The nanobody covered a largely helical face of a putative bacterial toxin of the PIN family. The surface combined a hydrophobic patch, an exposed loop and several charged side chains. All structures and binding effects described here were calculated, and confirming them would take experiments.

Target sequence: MLKVCLDTNVWLSGIAYSGPPAEVVTMAMGRKFQIVTSSFILDEMERNLVTKFGVHFKKAKALRFRIAQIADVYDPKGTVRVIKDHFADNLVLETAWIGRARYLVTGDKQHLLPLKIFRHVKILSSAEFLAELGR

Starting nanobody: QVQLVESGGGLVQAGGSLRLSCAASGSISNVFKKGWYRQAPGKQRELVATIFDEDIEIYADSVKGRFTISRDNAKNTVYLQMNSLKPEDTAVYYCRHLFLRGPYAADYWGQGTQVTVSS

Residues are numbered sequentially along each chain, not by an antibody scheme. The starting nanobody served as the first lead.

The first candidate had threonine in place of Ile56 in CDR2 and aspartate in place of Pro103 in CDR3. Ile56 had rested on the target's Val55, Lys59 and Leu63, while Pro103 grazed its Met27 and Lys32. Predicted affinity was essentially unchanged, and the lead stayed. Thr56 lost the target's Lys59, while Asp103 formed a salt bridge with its Lys32, so a loss and a gain may have cancelled.

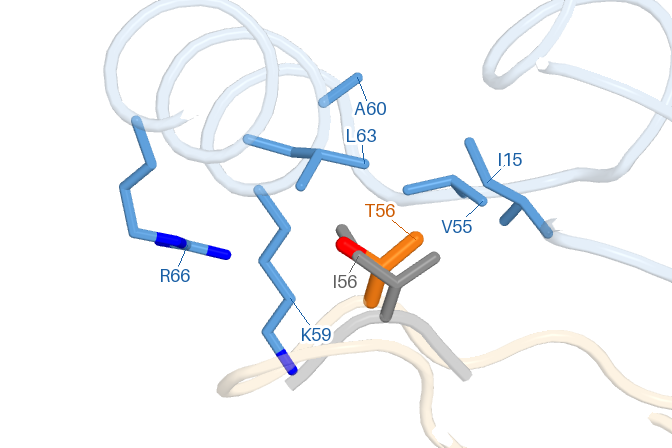
Threonine in place of Ile56 near the target's Val55, Lys59 and Leu63, with the old side chain gray, the new one orange and the target blue. Each close-up shows one of several predicted models, with close polar atoms joined by dashes; the discussion ignores those that don't recur across predictions.

Next came leucine in place of Phe52 and asparagine in place of Leu98. Phe52 had lain against the target's Ile15, Val25, Met29 and Leu63, and Leu98 against its Ala22, Glu23 and Thr26. The pair was expected to hurt binding. Leu52 reached only Ile15 of that patch and Asn98 made little contact, suggesting that hydrophobic surface was left uncovered.

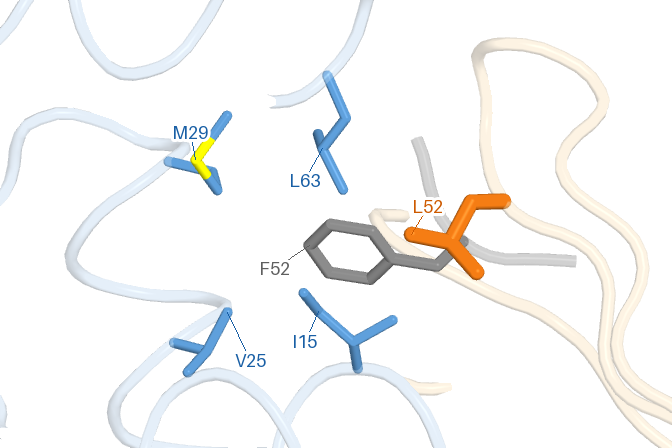
Leucine in place of Phe52, with the target's Ile15, Val25, Met29 and Leu63.

Histidine in place of Phe52, on that hydrophobic patch, was combined with serine in place of Glu57, which had only brushed the target's Val55 and Lys59. Predicted affinity decreased sharply. The complex could not be modelled reliably, but a smaller, polar ring plausibly suited the patch poorly.

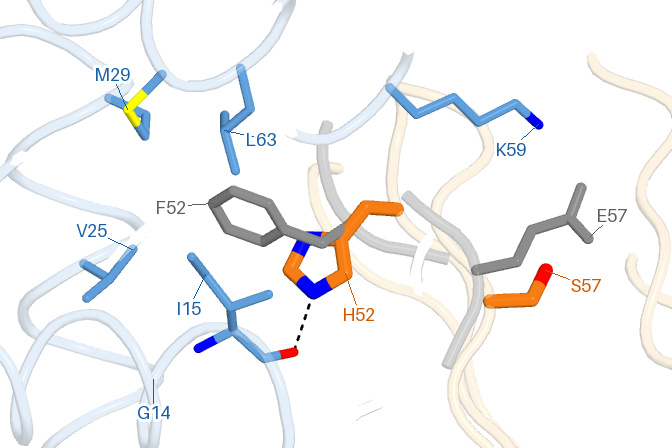
Histidine in place of Phe52 and serine in place of Glu57, near the target's Ile15, Met29 and Lys59.

Another candidate paired histidine in place of Phe52 with asparagine in place of Ile58. Beside the phenylalanine's patch, Ile58 had contacted the target's Ile15, Ala16, Phe53 and Val55. A large decrease in affinity was predicted, with no dependable binding arrangement. Both changes put polar groups against nonpolar surface, so either could have been responsible.

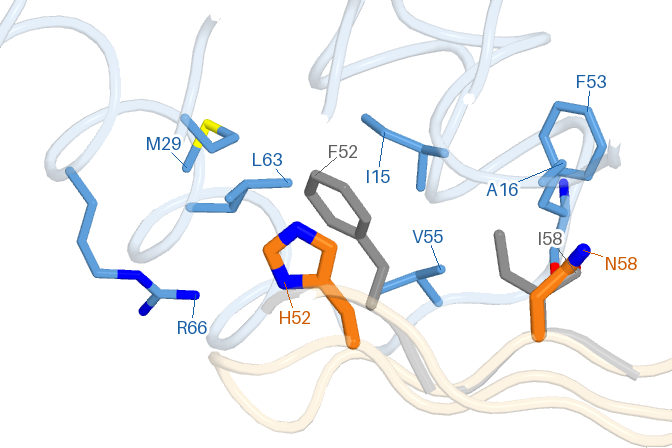
Histidine in place of Phe52 and asparagine in place of Ile58, overlaid on the lead's pose near the target's Ile15, Met29 and Phe53.

Tyrosine in place of Phe52 came with phenylalanine in place of Leu98, altering the residues on the hydrophobic patch and beside the target's Ala22, Glu23 and Thr26. This was expected to hurt binding badly. Tyr52 lost the target's Val25 and Met29, and Phe98 exchanged its Thr26 for Ser18. The added hydroxyl and bulk may have shifted the fit, which also brought like charges together elsewhere.

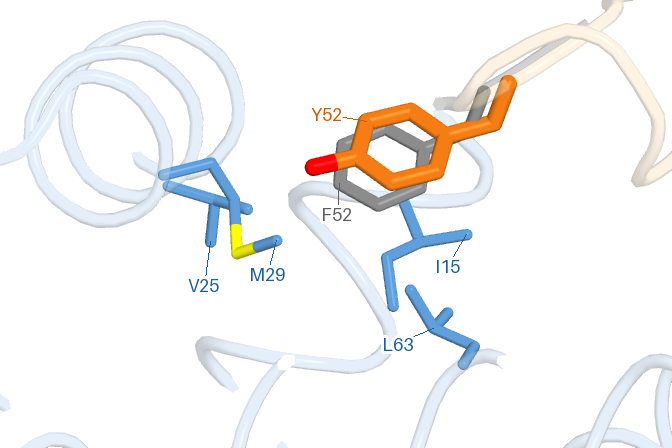
Tyrosine in place of Phe52, with the target's Ile15, Val25, Met29 and Leu63.

Tryptophan in place of Ile56 and serine in place of Ile58 changed the isoleucines that flanked the target's Val55. Predicted affinity decreased greatly. No trustworthy pose emerged, so crowding by the tryptophan and lost packing at the serine remained conjectures.

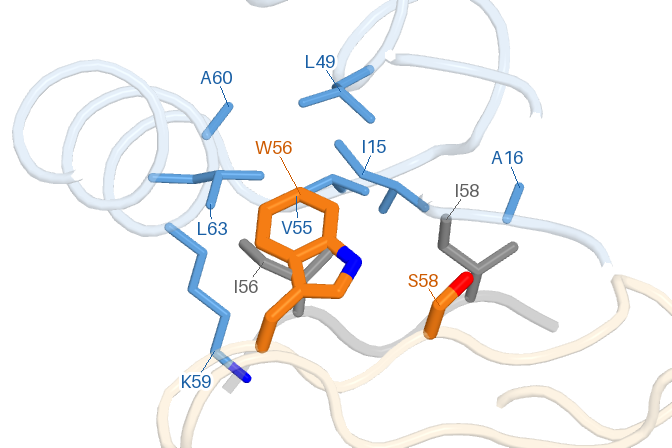
Tryptophan in place of Ile56 and serine in place of Ile58, around the target's Ile15, Val55 and Leu63.

Glutamate in place of Ile58, in its nonpolar niche, was tried with arginine in place of Tyr104, which had touched the target's Leu133 and hydrogen-bonded to its backbone. The candidate was expected to hurt binding severely. Arg104 gained a salt bridge to the target's Glu23, but Glu58 scarcely met its Phe53 and Val55. A charge in that niche probably cost more than the bridge returned.

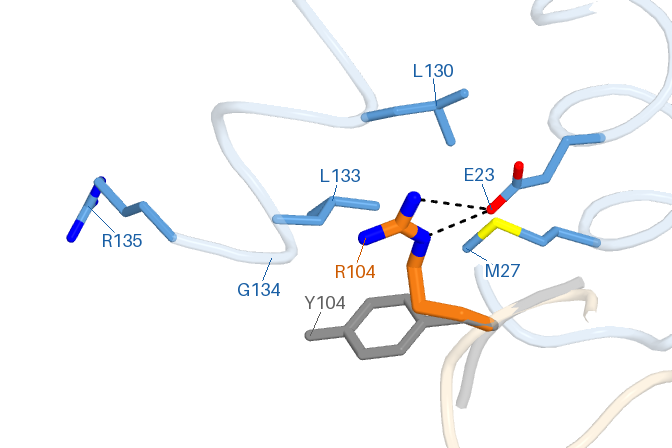
Arginine in place of Tyr104, with the target's Glu23, Leu130 and Leu133.

Then came valine in place of Ile56 and threonine in place of Leu98. The old residues had met the target's Val55, Lys59 and Leu63, and its Ala22, Glu23 and Thr26, respectively. Predicted affinity increased, and this became the current lead. Val56 kept the same partners. Thr98 gave up the target's Ala22, which the binder's Lys33 now touched along with the target's Gly14 and Tyr17. The smaller side chains may have let Lys33 settle closer.

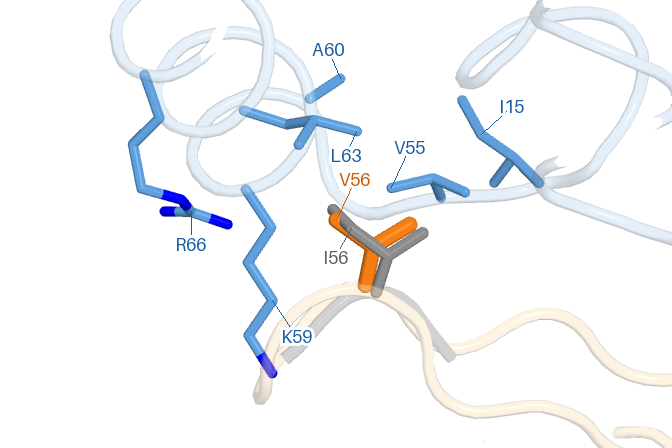
Valine in place of Ile56, with the target's Val55, Lys59 and Leu63.

On this lead, glutamate in place of Asp53 accompanied tryptophan in place of Tyr104. Asp53 had touched the target's Leu63 and formed a salt bridge with its Arg66, while Tyr104 lay on its Leu133 and Arg135. Predicted affinity held about level, and neither change was kept. Glu53 preserved the bridge, and Trp104 lost a hydrogen bond but touched the target's Met27, Leu133 and Gly134, apparently an even trade.

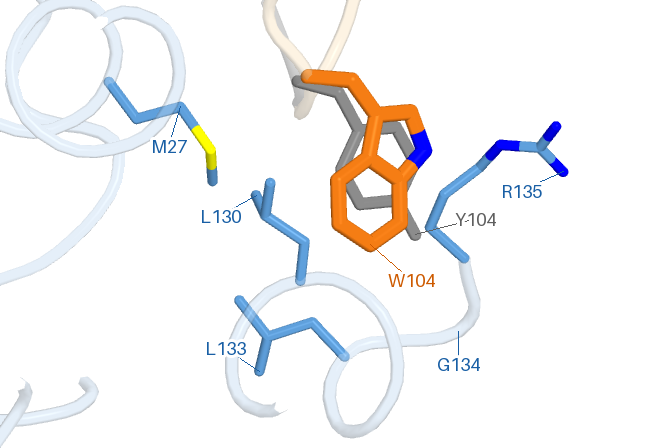
Tryptophan in place of Tyr104, with the target's Met27, Leu133 and Gly134.

Methionine in place of the binder's Phe32 was paired with alanine in place of Leu100. Phe32 had covered the target's Met29 and Gly30, and Leu100 its Thr26, Gly30 and Lys32. Together they were expected to hurt binding. Met32 moved toward the target's Thr26, while Ala100 seemed too short to cover the end of that helix.

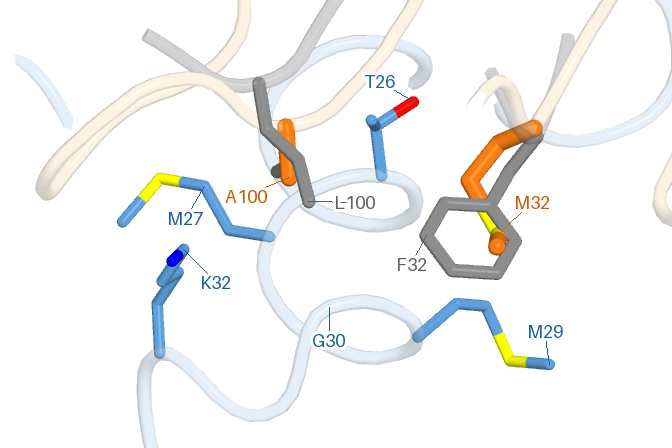
Alanine in place of Leu100 and methionine in place of Phe32, by the target's Thr26, Met29, Gly30 and Lys32.

The following candidate carried asparagine in place of Ala105 and tyrosine in place of Asp107. Ala105 had sat against the target's Glu23 and Thr26, and Asp107 near the like charge of that glutamate. Predicted affinity decreased. Tyr107 removed the charge pairing and touched Glu23, but Asn105 found no stable partner. The binder's Gly102 and Tyr104 also lost hydrogen bonds, suggesting that CDR3 had been displaced.

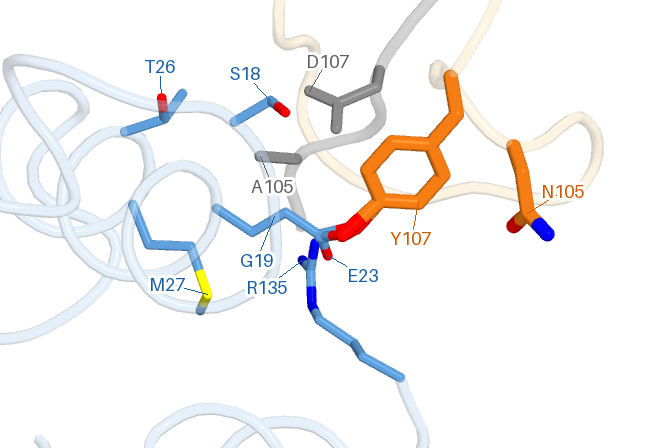
Tyrosine in place of Asp107 and asparagine in place of Ala105, near the target's Glu23 and Thr26.

Leucine in place of Ile58 came with tyrosine in place of Pro103. Ile58 had lain among the target's Ile15, Ala16, Phe53 and Val55, and Pro103 had skimmed its Met27 and Lys32. A decrease in affinity was predicted. Leu58 kept the same neighbors and Tyr103 gained contact, so the cause was unclear, although the binder's Lys33 and Thr50 lost some packing.

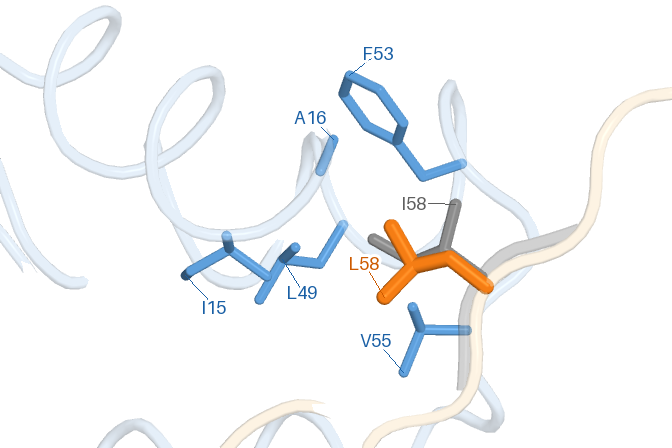
Leucine in place of Ile58, with the target's Ile15, Ala16, Phe53 and Val55.

Glycine in place of Tyr104 was joined by glutamate in place of Asp107. Tyr104 had leaned on the target's Leu133 and Arg135, while Asp107 had merely been close to its Glu23. The pair was expected to help binding and became the current lead. Gly104 made little contact, but Glu107 met the target's Ser18, Gly19 and Glu23 and hydrogen-bonded to the Gly19 backbone. Its longer reach may have outweighed the remaining repulsion, though glycine could also have relaxed CDR3.

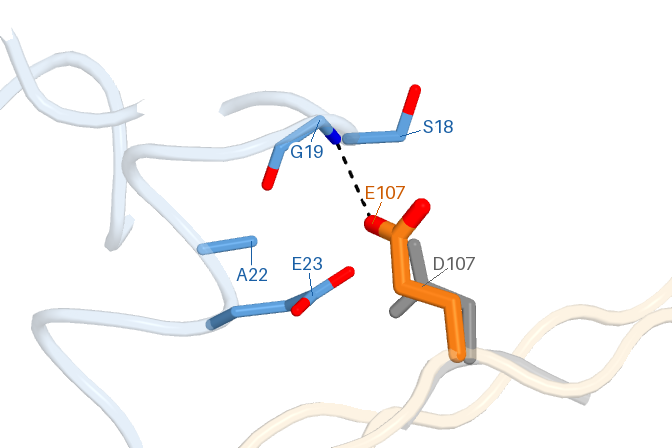
Glutamate in place of Asp107, with the target's Ser18, Gly19 and Glu23.

Isoleucine in place of the binder's Phe32, which had covered the target's Met29 and Gly30, was tried with leucine in place of Glu54, which had no lasting contact. Predicted affinity barely moved, and the lead was retained. Ile32 touched only the target's Thr26, while Leu54 reached its Ala62, Leu63 and Arg66, perhaps making up the difference.

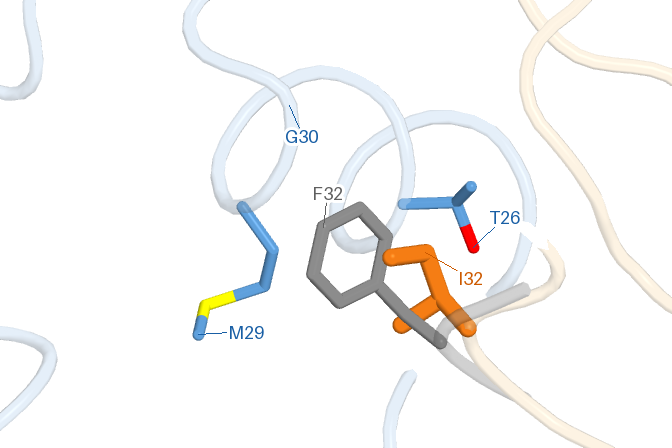
Isoleucine in place of Phe32, with the target's Thr26, Met29 and Gly30.

Glutamine in place of Leu100 and glycine in place of Ala105 altered residues that had together covered the target's Glu23, Thr26, Gly30 and Lys32. These changes were expected to hurt binding. Gln100 hydrogen-bonded to the target's Thr26 backbone but lost its Gly30, Gly105 made no sustained contact, and the binder's Gly102 lost its hydrogen bond. The new polar bond apparently could not make up for these losses.

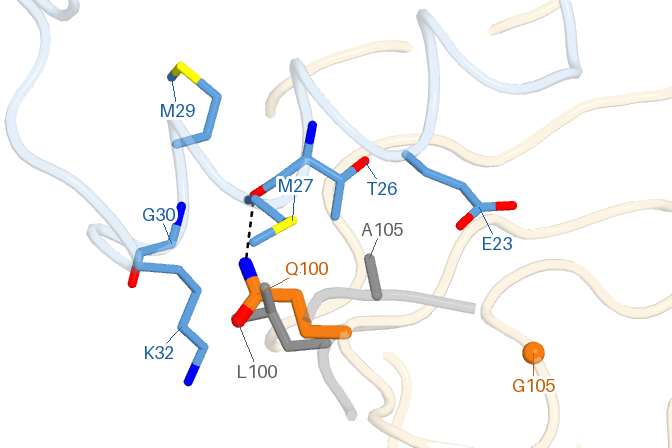
Glutamine in place of Leu100 and glycine in place of Ala105, along the target's Glu23, Thr26, Gly30 and Lys32.

The best design overall carried Val56, Thr98, Gly104 and Glu107. It had a confidently modelled interface and higher predicted affinity than the start.

Final nanobody: QVQLVESGGGLVQAGGSLRLSCAASGSISNVFKKGWYRQAPGKQRELVATIFDEDVEIYADSVKGRFTISRDNAKNTVYLQMNSLKPEDTAVYYCRHTFLRGPGAAEYWGQGTQVTVSS

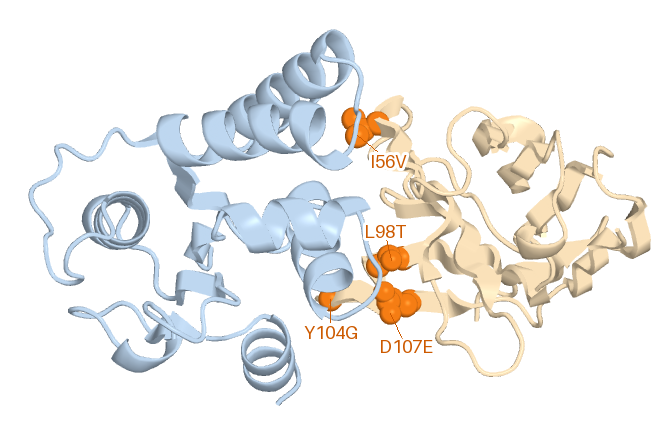
The final complex, with the target pale blue, the binder pale orange and the changed side chains as orange spheres.

Because changes came in pairs, no single residue's effect was isolated. Overall, the predictions favored the binder's Phe52 on the target's Ile15, Val25, Met29 and Leu63, and its Ile58 beside the target's Ala16, Phe53 and Val55. Every candidate that replaced either fared worse, even with leucine. They also favored a compact, branched side chain at binder position 56 and threonine at 98, with Leu100 and Ala105 against the helix carrying the target's Thr26.

Around this core, the favored design kept the binder's Lys33 bonded to the backbone of the target's Ile15 and Tyr17, acidic residues at binder positions 53 and 55 facing the target's Arg66, and Glu107 reaching the target's Gly19. Binder position 104 did not need a large side chain. The predictions argued against polar or charged groups at binder positions 52 and 58, and against giving up close packing for a new salt bridge or hydrogen bond at the rim.